# Mutational analysis of a nanobody against glutaredoxin 4

The site on Haemophilus influenzae glutaredoxin 4 poses a problem of mixed chemistry: acidic side chains lie among leucines, isoleucines, glycines and a tryptophan, across helices, strands and loops. A binder must fit this surface while paying for any charge it takes out of water. All structures and outcomes here come from evaluating computer-generated complexes, and none is measured.

Target sequence: METLDKIKKQISENPILIYMKGSPKLPSCGFPARASEALMHCKVPFGYVDILQHPDIRAELPTYANWPTFPQLWVEGELIGGCDIILEMYQAGELQTLLAEVAAKHA

Starting nanobody: EVQLVESGGGLVQPGGSLTLSCAASGFTISTYVMAWYRQAPGKKRELVAYIFLRGLTVYMKSVKGRFTISRDNAKNSVYLQMNSLRAEDTAVYYCAARLPTSTPKYWGQGTLVTVSS

The predicted pose of the binder on its target:
């Protein structure tokens, strides 16, 4: 399976998916840790891809997404953001609402 | 020169409606997350709504069901339809363009909405 097809499949099969350096429970330092903490506090099931263990995805996802950095949070096939948007929505309570609605739809 | 220009603000009675427009020039909005923010007197600027590149929308709780954000990439414009307006919606409304991982890159100058009887 080509890397691009793998990415498309991951995004279509996981209504809430984060691409990040590390994992939610063991993130790299800095912004990935804060974003993954916010996501975990939403208390919904979500998928993740540790791009440090998947160099093919790390290399190709930025072109597919038209976005060069990580983390990348994908919700129902839409890139909604990296750290700043994730944290802003979380602090406003809107990330929790969005993700709860998406999780319920696909439960 | 990059600009976001809001229009459509004004005085309206409670329960009324307004449509705000935001016209962009000097860049194309198609690769930006577009947003409306508002700032009431004496309060912090707050998010009202996002519209993402592929059409996903997110609203603050107090406006959900009453406000609708939309984008028209061909006209390089973003809109905010505001229905069932309340006194608490009185604020200066700002259009903003941002990339997904950063604070807003471009801001409009704002348009005043006053909801008063």

Numbering is sequential along each chain and follows no antibody scheme. Mutations are always in the binder, and each variant is compared with the baseline, the best design so far.

## 1. Pro100 to Leu

Pro100 to Leu, in CDR3, ranks worse than the starting design. The proline rests against target Leu79, whereas the leucine variant cannot be placed reliably, leaving no new contacts to interpret.

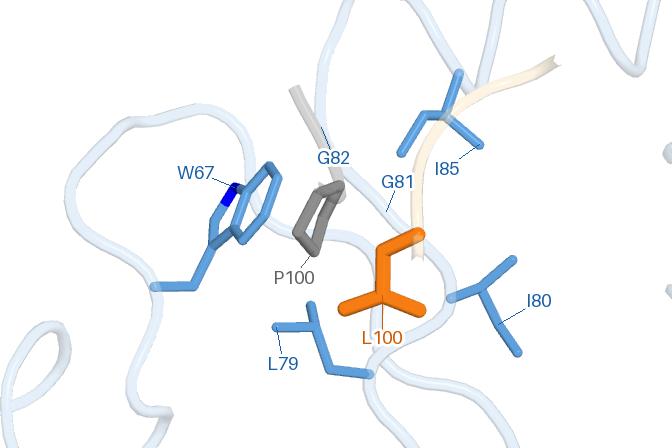
Pro100 to Leu near target Leu79 and Ile80, with the old side chain gray, the new one orange and target residues blue. Only one of the repeated predictions is pictured each time, with dashes for its possible hydrogen bonds; the text follows the consensus of the predictions, so the two can differ.

## 2. Val33 to Trp

Val33 to Trp, in CDR1, is computed to be unfavorable. Valine makes no consistent contact, while tryptophan reaches target Ile80 and Ile85. However, the binder shifts, gaining hydrogen bonds but losing packing on target Met89 and Trp67 and the salt bridge from its Lys64 to target Glu101. Accommodating the indole may cost more than it returns.

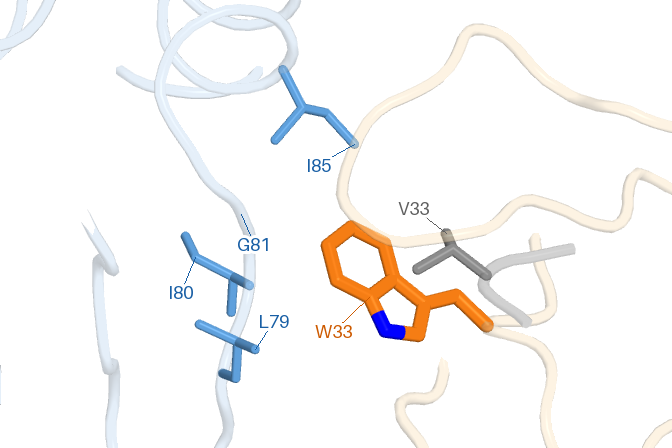
Val33 to Trp beside target Ile80 and Ile85.

## 3. Pro100 to Val and Thr101 to Phe

Together, Pro100 to Val and Thr101 to Phe rank worse. Val100 keeps the contact with target Leu79 and adds Ile80 and Gly81; Phe101 keeps target Trp67 and Gly82 and adds Leu79 and Gly81. Binder Leu99 loses target Trp67, and binder Val58 loses target Met89, but the contacts do not clearly explain the result.

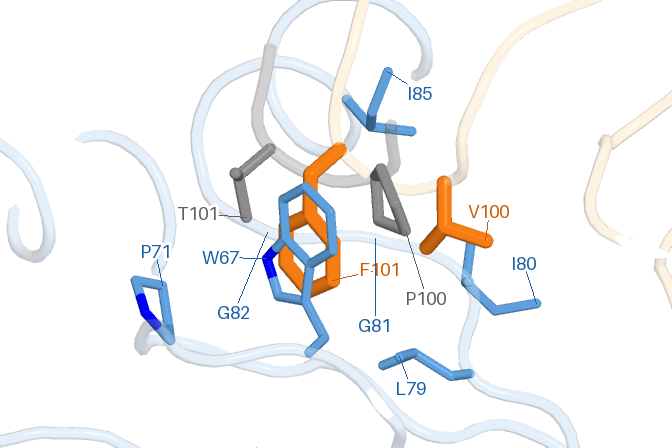
Pro100 to Val and Thr101 to Phe near target Trp67, Leu79 and Gly81.

## 4. Tyr50 to Met

Tyr50 to Met, in CDR2, is computed to be neutral and is not retained. Tyrosine hydrogen-bonds to target Glu88 and lies against Met89, which methionine only grazes. CDR2 also loses contacts with target Glu78, perhaps offset by new framework contacts with target Glu88 and Glu94.

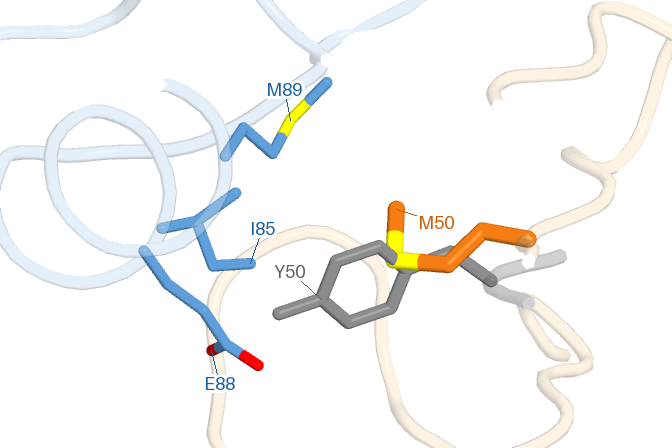
Tyr50 to Met beside target Glu88 and Met89.

## 5. Arg54 to Lys, Thr101 to Ser and Thr103 to Val

The variant combining Arg54 to Lys, Thr101 to Ser and Thr103 to Val ranks about the same, so the baseline stands. Lys54 reproduces arginine's contacts with target Gly77 and Glu78, and Val103, like threonine, only brushes target Asp84. Ser101 adds hydrogen bonds to target Trp67 and Thr69, which may merely replace bonds to water.

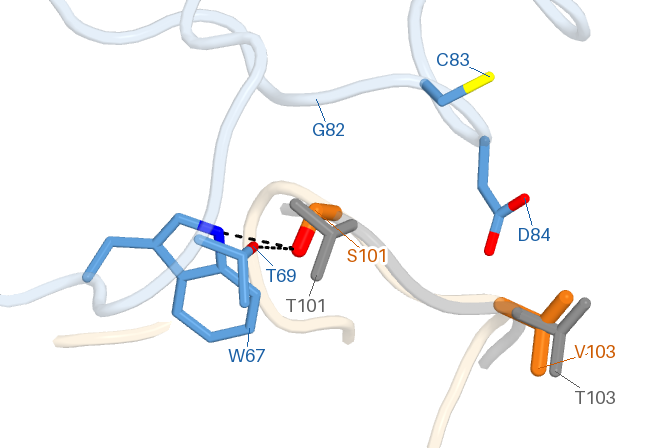
Thr101 to Ser and Thr103 to Val near target Trp67, Thr69 and Asp84.

## 6. Val58 to Leu

Val58 to Leu, in CDR2, is computed to be favorable and enters the baseline. Valine touches target Met89, Glu94 and Leu98; leucine exchanges Met89 for Thr97. The longer side chain probably fits better along this target helix, where even polar residues offer nonpolar carbons.

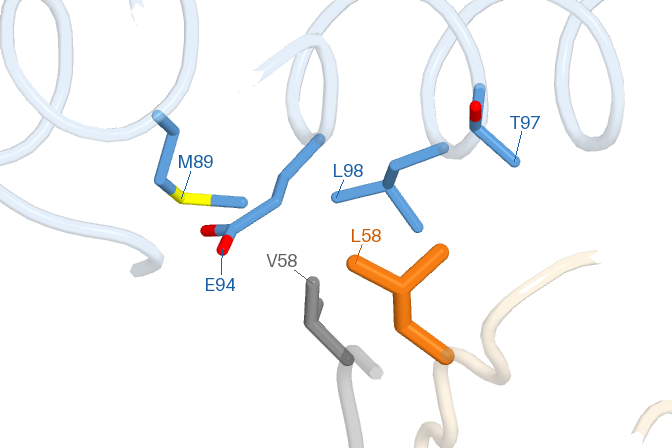
Val58 to Leu among target Met89, Glu94, Thr97 and Leu98.

## 7. Arg54 to Lys, Thr101 to Ser and Thr103 to Val, with Leu58

On the Leu58 baseline, Arg54 to Lys, Thr101 to Ser and Thr103 to Val rank worse. Lys54 now lacks arginine's hydrogen bond to target Gly77, Ser101 bonds only to target Trp67, and Val103 remains peripheral. Binder Leu58 also loses target Glu94. The effect cannot be assigned to any one mutation.

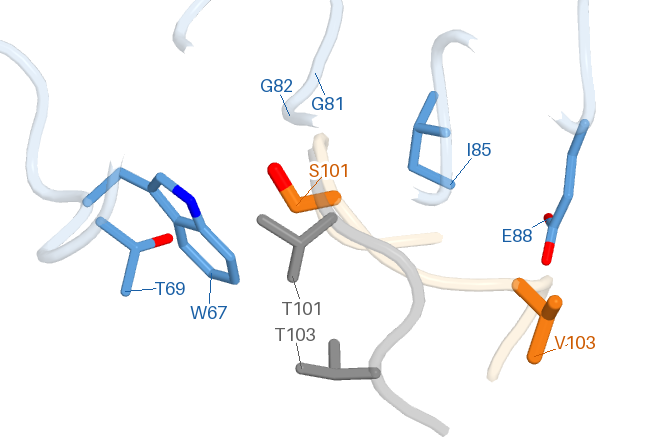
Thr101 to Ser and Thr103 to Val near target Trp67, Ile85 and Glu88.

## 8. Pro100 to Val, Thr101 to Phe and Ser102 to Phe

Combining Pro100 to Val, Thr101 to Phe and Ser102 to Phe ranks better, and all three are carried forward. Val100 adds target Ile80 to proline's contact with Leu79. Phe101 extends from target Trp67 across Leu79, Gly81 and Gly82, where the glycines leave backbone accessible to a flat ring. Ser102 only grazes target Ile85, whereas Phe102 lies against target Trp67.

This design differs from variant 3 by both Phe102 and Leu58, so the added ring cannot take sole credit.

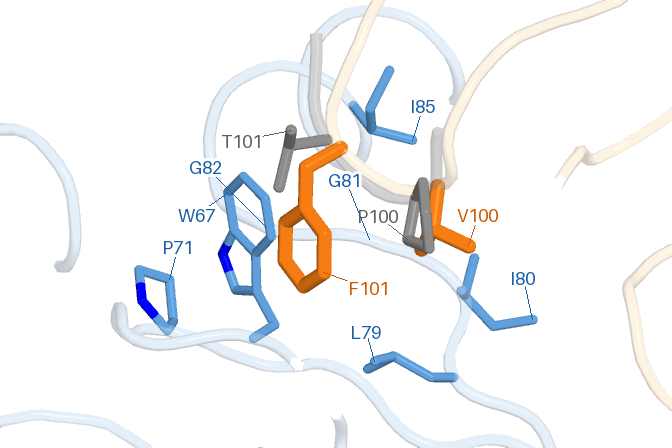
Pro100 to Val and Thr101 to Phe beside target Trp67 and Leu79 through Gly82.

## 9. Phe52 to Lys, Arg54 to Lys and Phe102 to Glu

Phe52 to Lys, Arg54 to Lys and Phe102 to Glu are together computed to be strongly unfavorable, and no reliable complex emerges. In the baseline, Phe52 covers target Glu78 and Ile80, Arg54 bonds to target Gly77 and Glu78, and Phe102 meets target Trp67. Replacing both rings with charges plausibly removes important nonpolar packing.

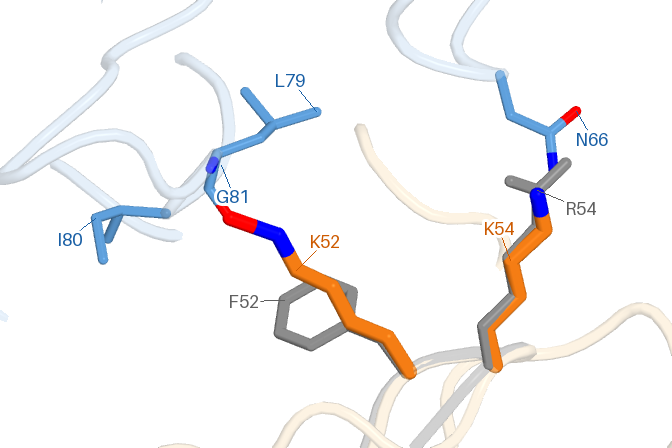
Phe52 to Lys and Arg54 to Lys near target Asn66, Leu79 and Ile80, with the old binder superimposed on the new pose.

## 10. Phe101 to Val

The Phe101 to Val variant ranks worse. Valine still touches target Trp67 but no longer reaches Leu79, Gly81 or Gly82. This single mutation supports a role for the ring's reach across the target strand, although some binder contacts with target Glu94, Leu98 and Glu101 also disappear.

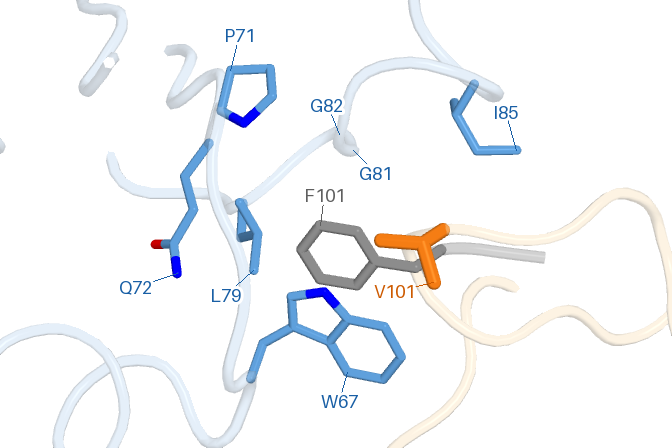
Phe101 to Val near target Trp67, Leu79, Gly81 and Gly82.

## 11. Thr103 to Val

Alone, Thr103 to Val is computed to be favorable and joins the baseline. Threonine skims target Ile85 and Glu88, while valine settles against target Asp84 and Glu88. A methyl in place of the hydroxyl may suit the carbon portions of these helical residues. Val103 makes little contact in variants 5 and 7, so its benefit may depend on the remodelled CDR3.

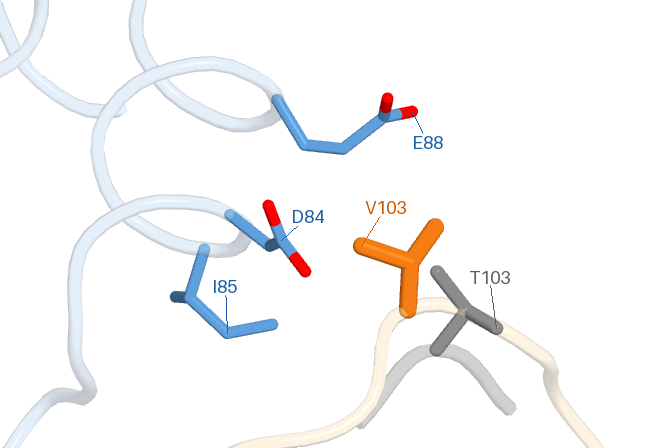
Thr103 to Val beside target Asp84, Ile85 and Glu88.

## 12. Arg54 to Lys

Arg54 to Lys leaves the ranking essentially unchanged, and arginine stays. Lysine loses the hydrogen bond to the target Gly77 backbone but keeps both the packing and its own backbone hydrogen bond with target Glu78. The guanidinium group therefore appears dispensable.

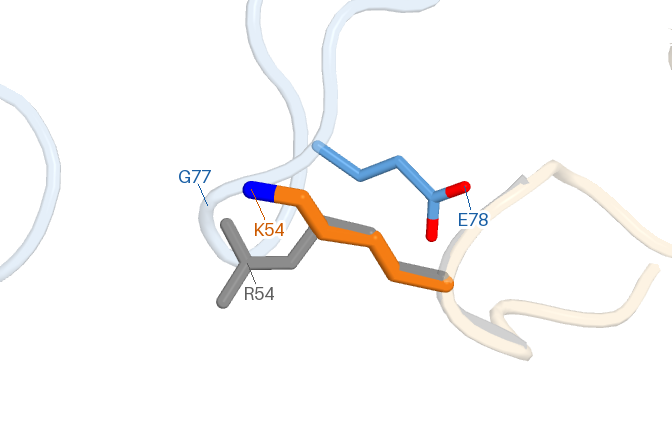
Arg54 to Lys beside target Gly77 and Glu78.

## 13. Leu53 to Pro

With Leu53 to Pro, the design ranks far worse. The Leu53 backbone hydrogen-bonds to target Glu78, which proline hardly contacts. Proline has no amide hydrogen to donate and restricts loop geometry, either of which could explain the penalty. Some CDR3 contacts with target Trp67, Asp84 and Ile85 are lost too.

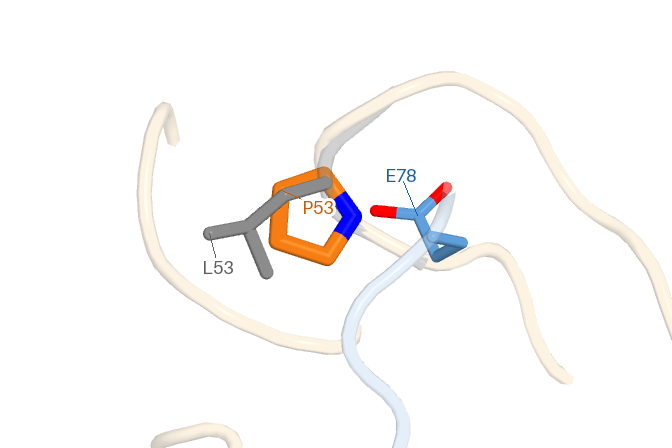
Leu53 to Pro beside target Glu78.

## 14. Leu53 to Pro and Arg54 to Lys

Pairing Leu53 to Pro with Arg54 to Lys is computed to be strongly unfavorable. Lys54 preserves arginine's contacts with target Gly77 and Glu78, but Pro53 again forfeits its backbone hydrogen bond. Given variants 12 and 13, proline is the likely cause.

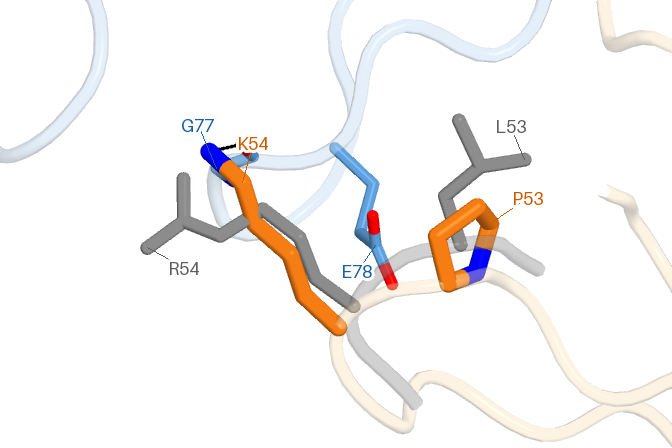
Leu53 to Pro and Arg54 to Lys near target Gly77 and Glu78.

## 15. Phe52 to Arg, Leu56 to Ile and Leu58 to Gln

The combination of Phe52 to Arg, Leu56 to Ile and Leu58 to Gln ranks far worse and yields no dependable placement. The original side chains form a nonpolar surface against target Val75, Glu78, Ile80 and the helix around Leu98. Added charge, polarity and altered branching probably disrupt it, although their effects cannot be separated.

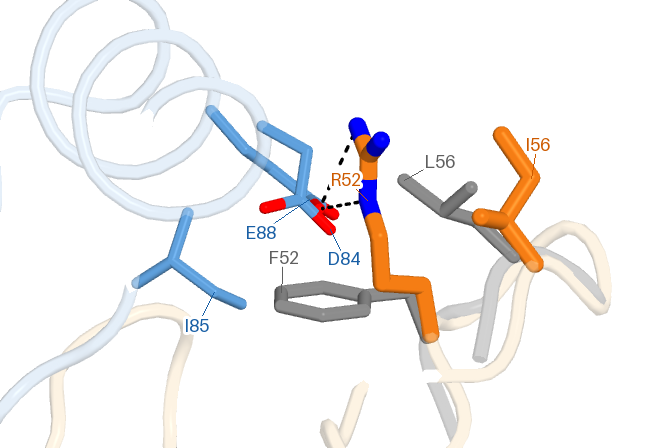
Phe52 to Arg and Leu56 to Ile near target Asp84, Ile85 and Glu88, with the old binder superimposed on the new pose.

## 16. Arg54 to Lys and Pro104 to Glu

Arg54 to Lys with Pro104 to Glu ranks slightly better, and both are kept. Lys54 retains target Glu78 but loses Gly77, and neither residue at binder position 104 contacts the target consistently. Binder Val100 gains target Ile80, but it also does so in the neutral variant 12, so the contacts leave this small gain unexplained.

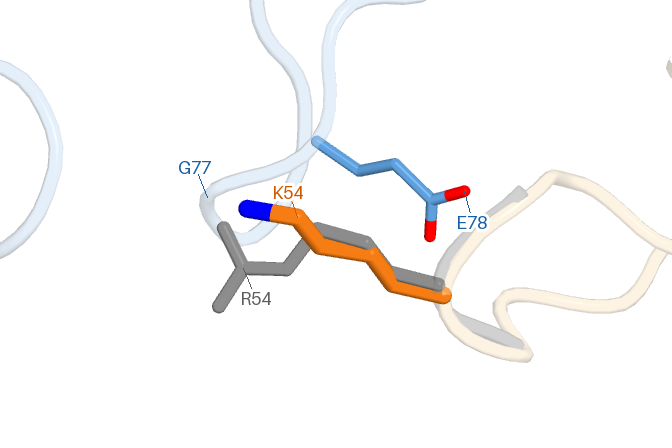
Arg54 to Lys next to target Gly77 and Glu78.

## The resulting design

Variant 16 is the best overall and ranks far better than the start, with a confidently predicted interface. It carries Arg54 to Lys, Val58 to Leu, Pro100 to Val, Thr101 to Phe, Ser102 to Phe, Thr103 to Val and Pro104 to Glu.

Final sequence: EVQLVESGGGLVQPGGSLTLSCAASGFTISTYVMAWYRQAPGKKRELVAYIFLKGLTLYMKSVKGRFTISRDNAKNSVYLQMNSLRAEDTAVYYCAARLVFFVEKYWGQGTLVTVSS

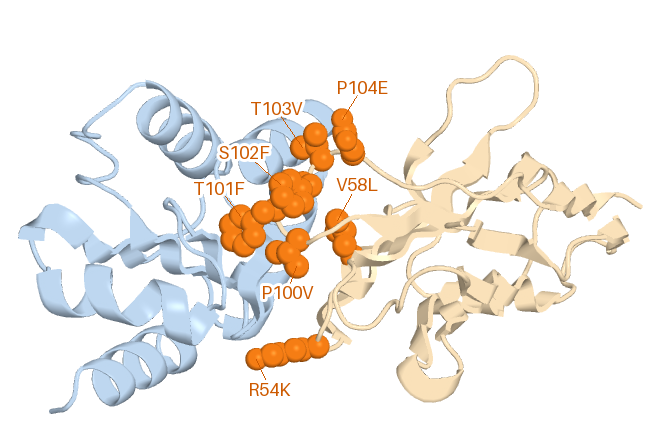
The final complex, with the target pale blue, the binder pale orange and side chains that differ from the start as orange spheres.

The predictions favor backbone hydrogen bonds flanked by nonpolar packing. In CDR2, positions 53, 54 and 56 present their backbone to target Glu78, with either arginine or lysine at 54. Binder Phe52 covers target Ile80, and leucines at 56 and 58 meet the helix around target Leu98. Framework Lys64 pairs with target Glu101.

In CDR3, the favored arrangement places an aromatic ring at 101 over target Trp67, Gly81 and Gly82, accompanied by Val100 and Phe102, with a compact valine at 103 against the target's Asp84 to Glu88 helix. The predictions disfavor proline at 53, tryptophan at 33, leucine at 100, shrinking Phe101 to valine, and combinations that put charged or polar groups at 52, 58 or 102. Despite its acidity, this site is modelled to reward mainly well-fitted hydrophobic side chains.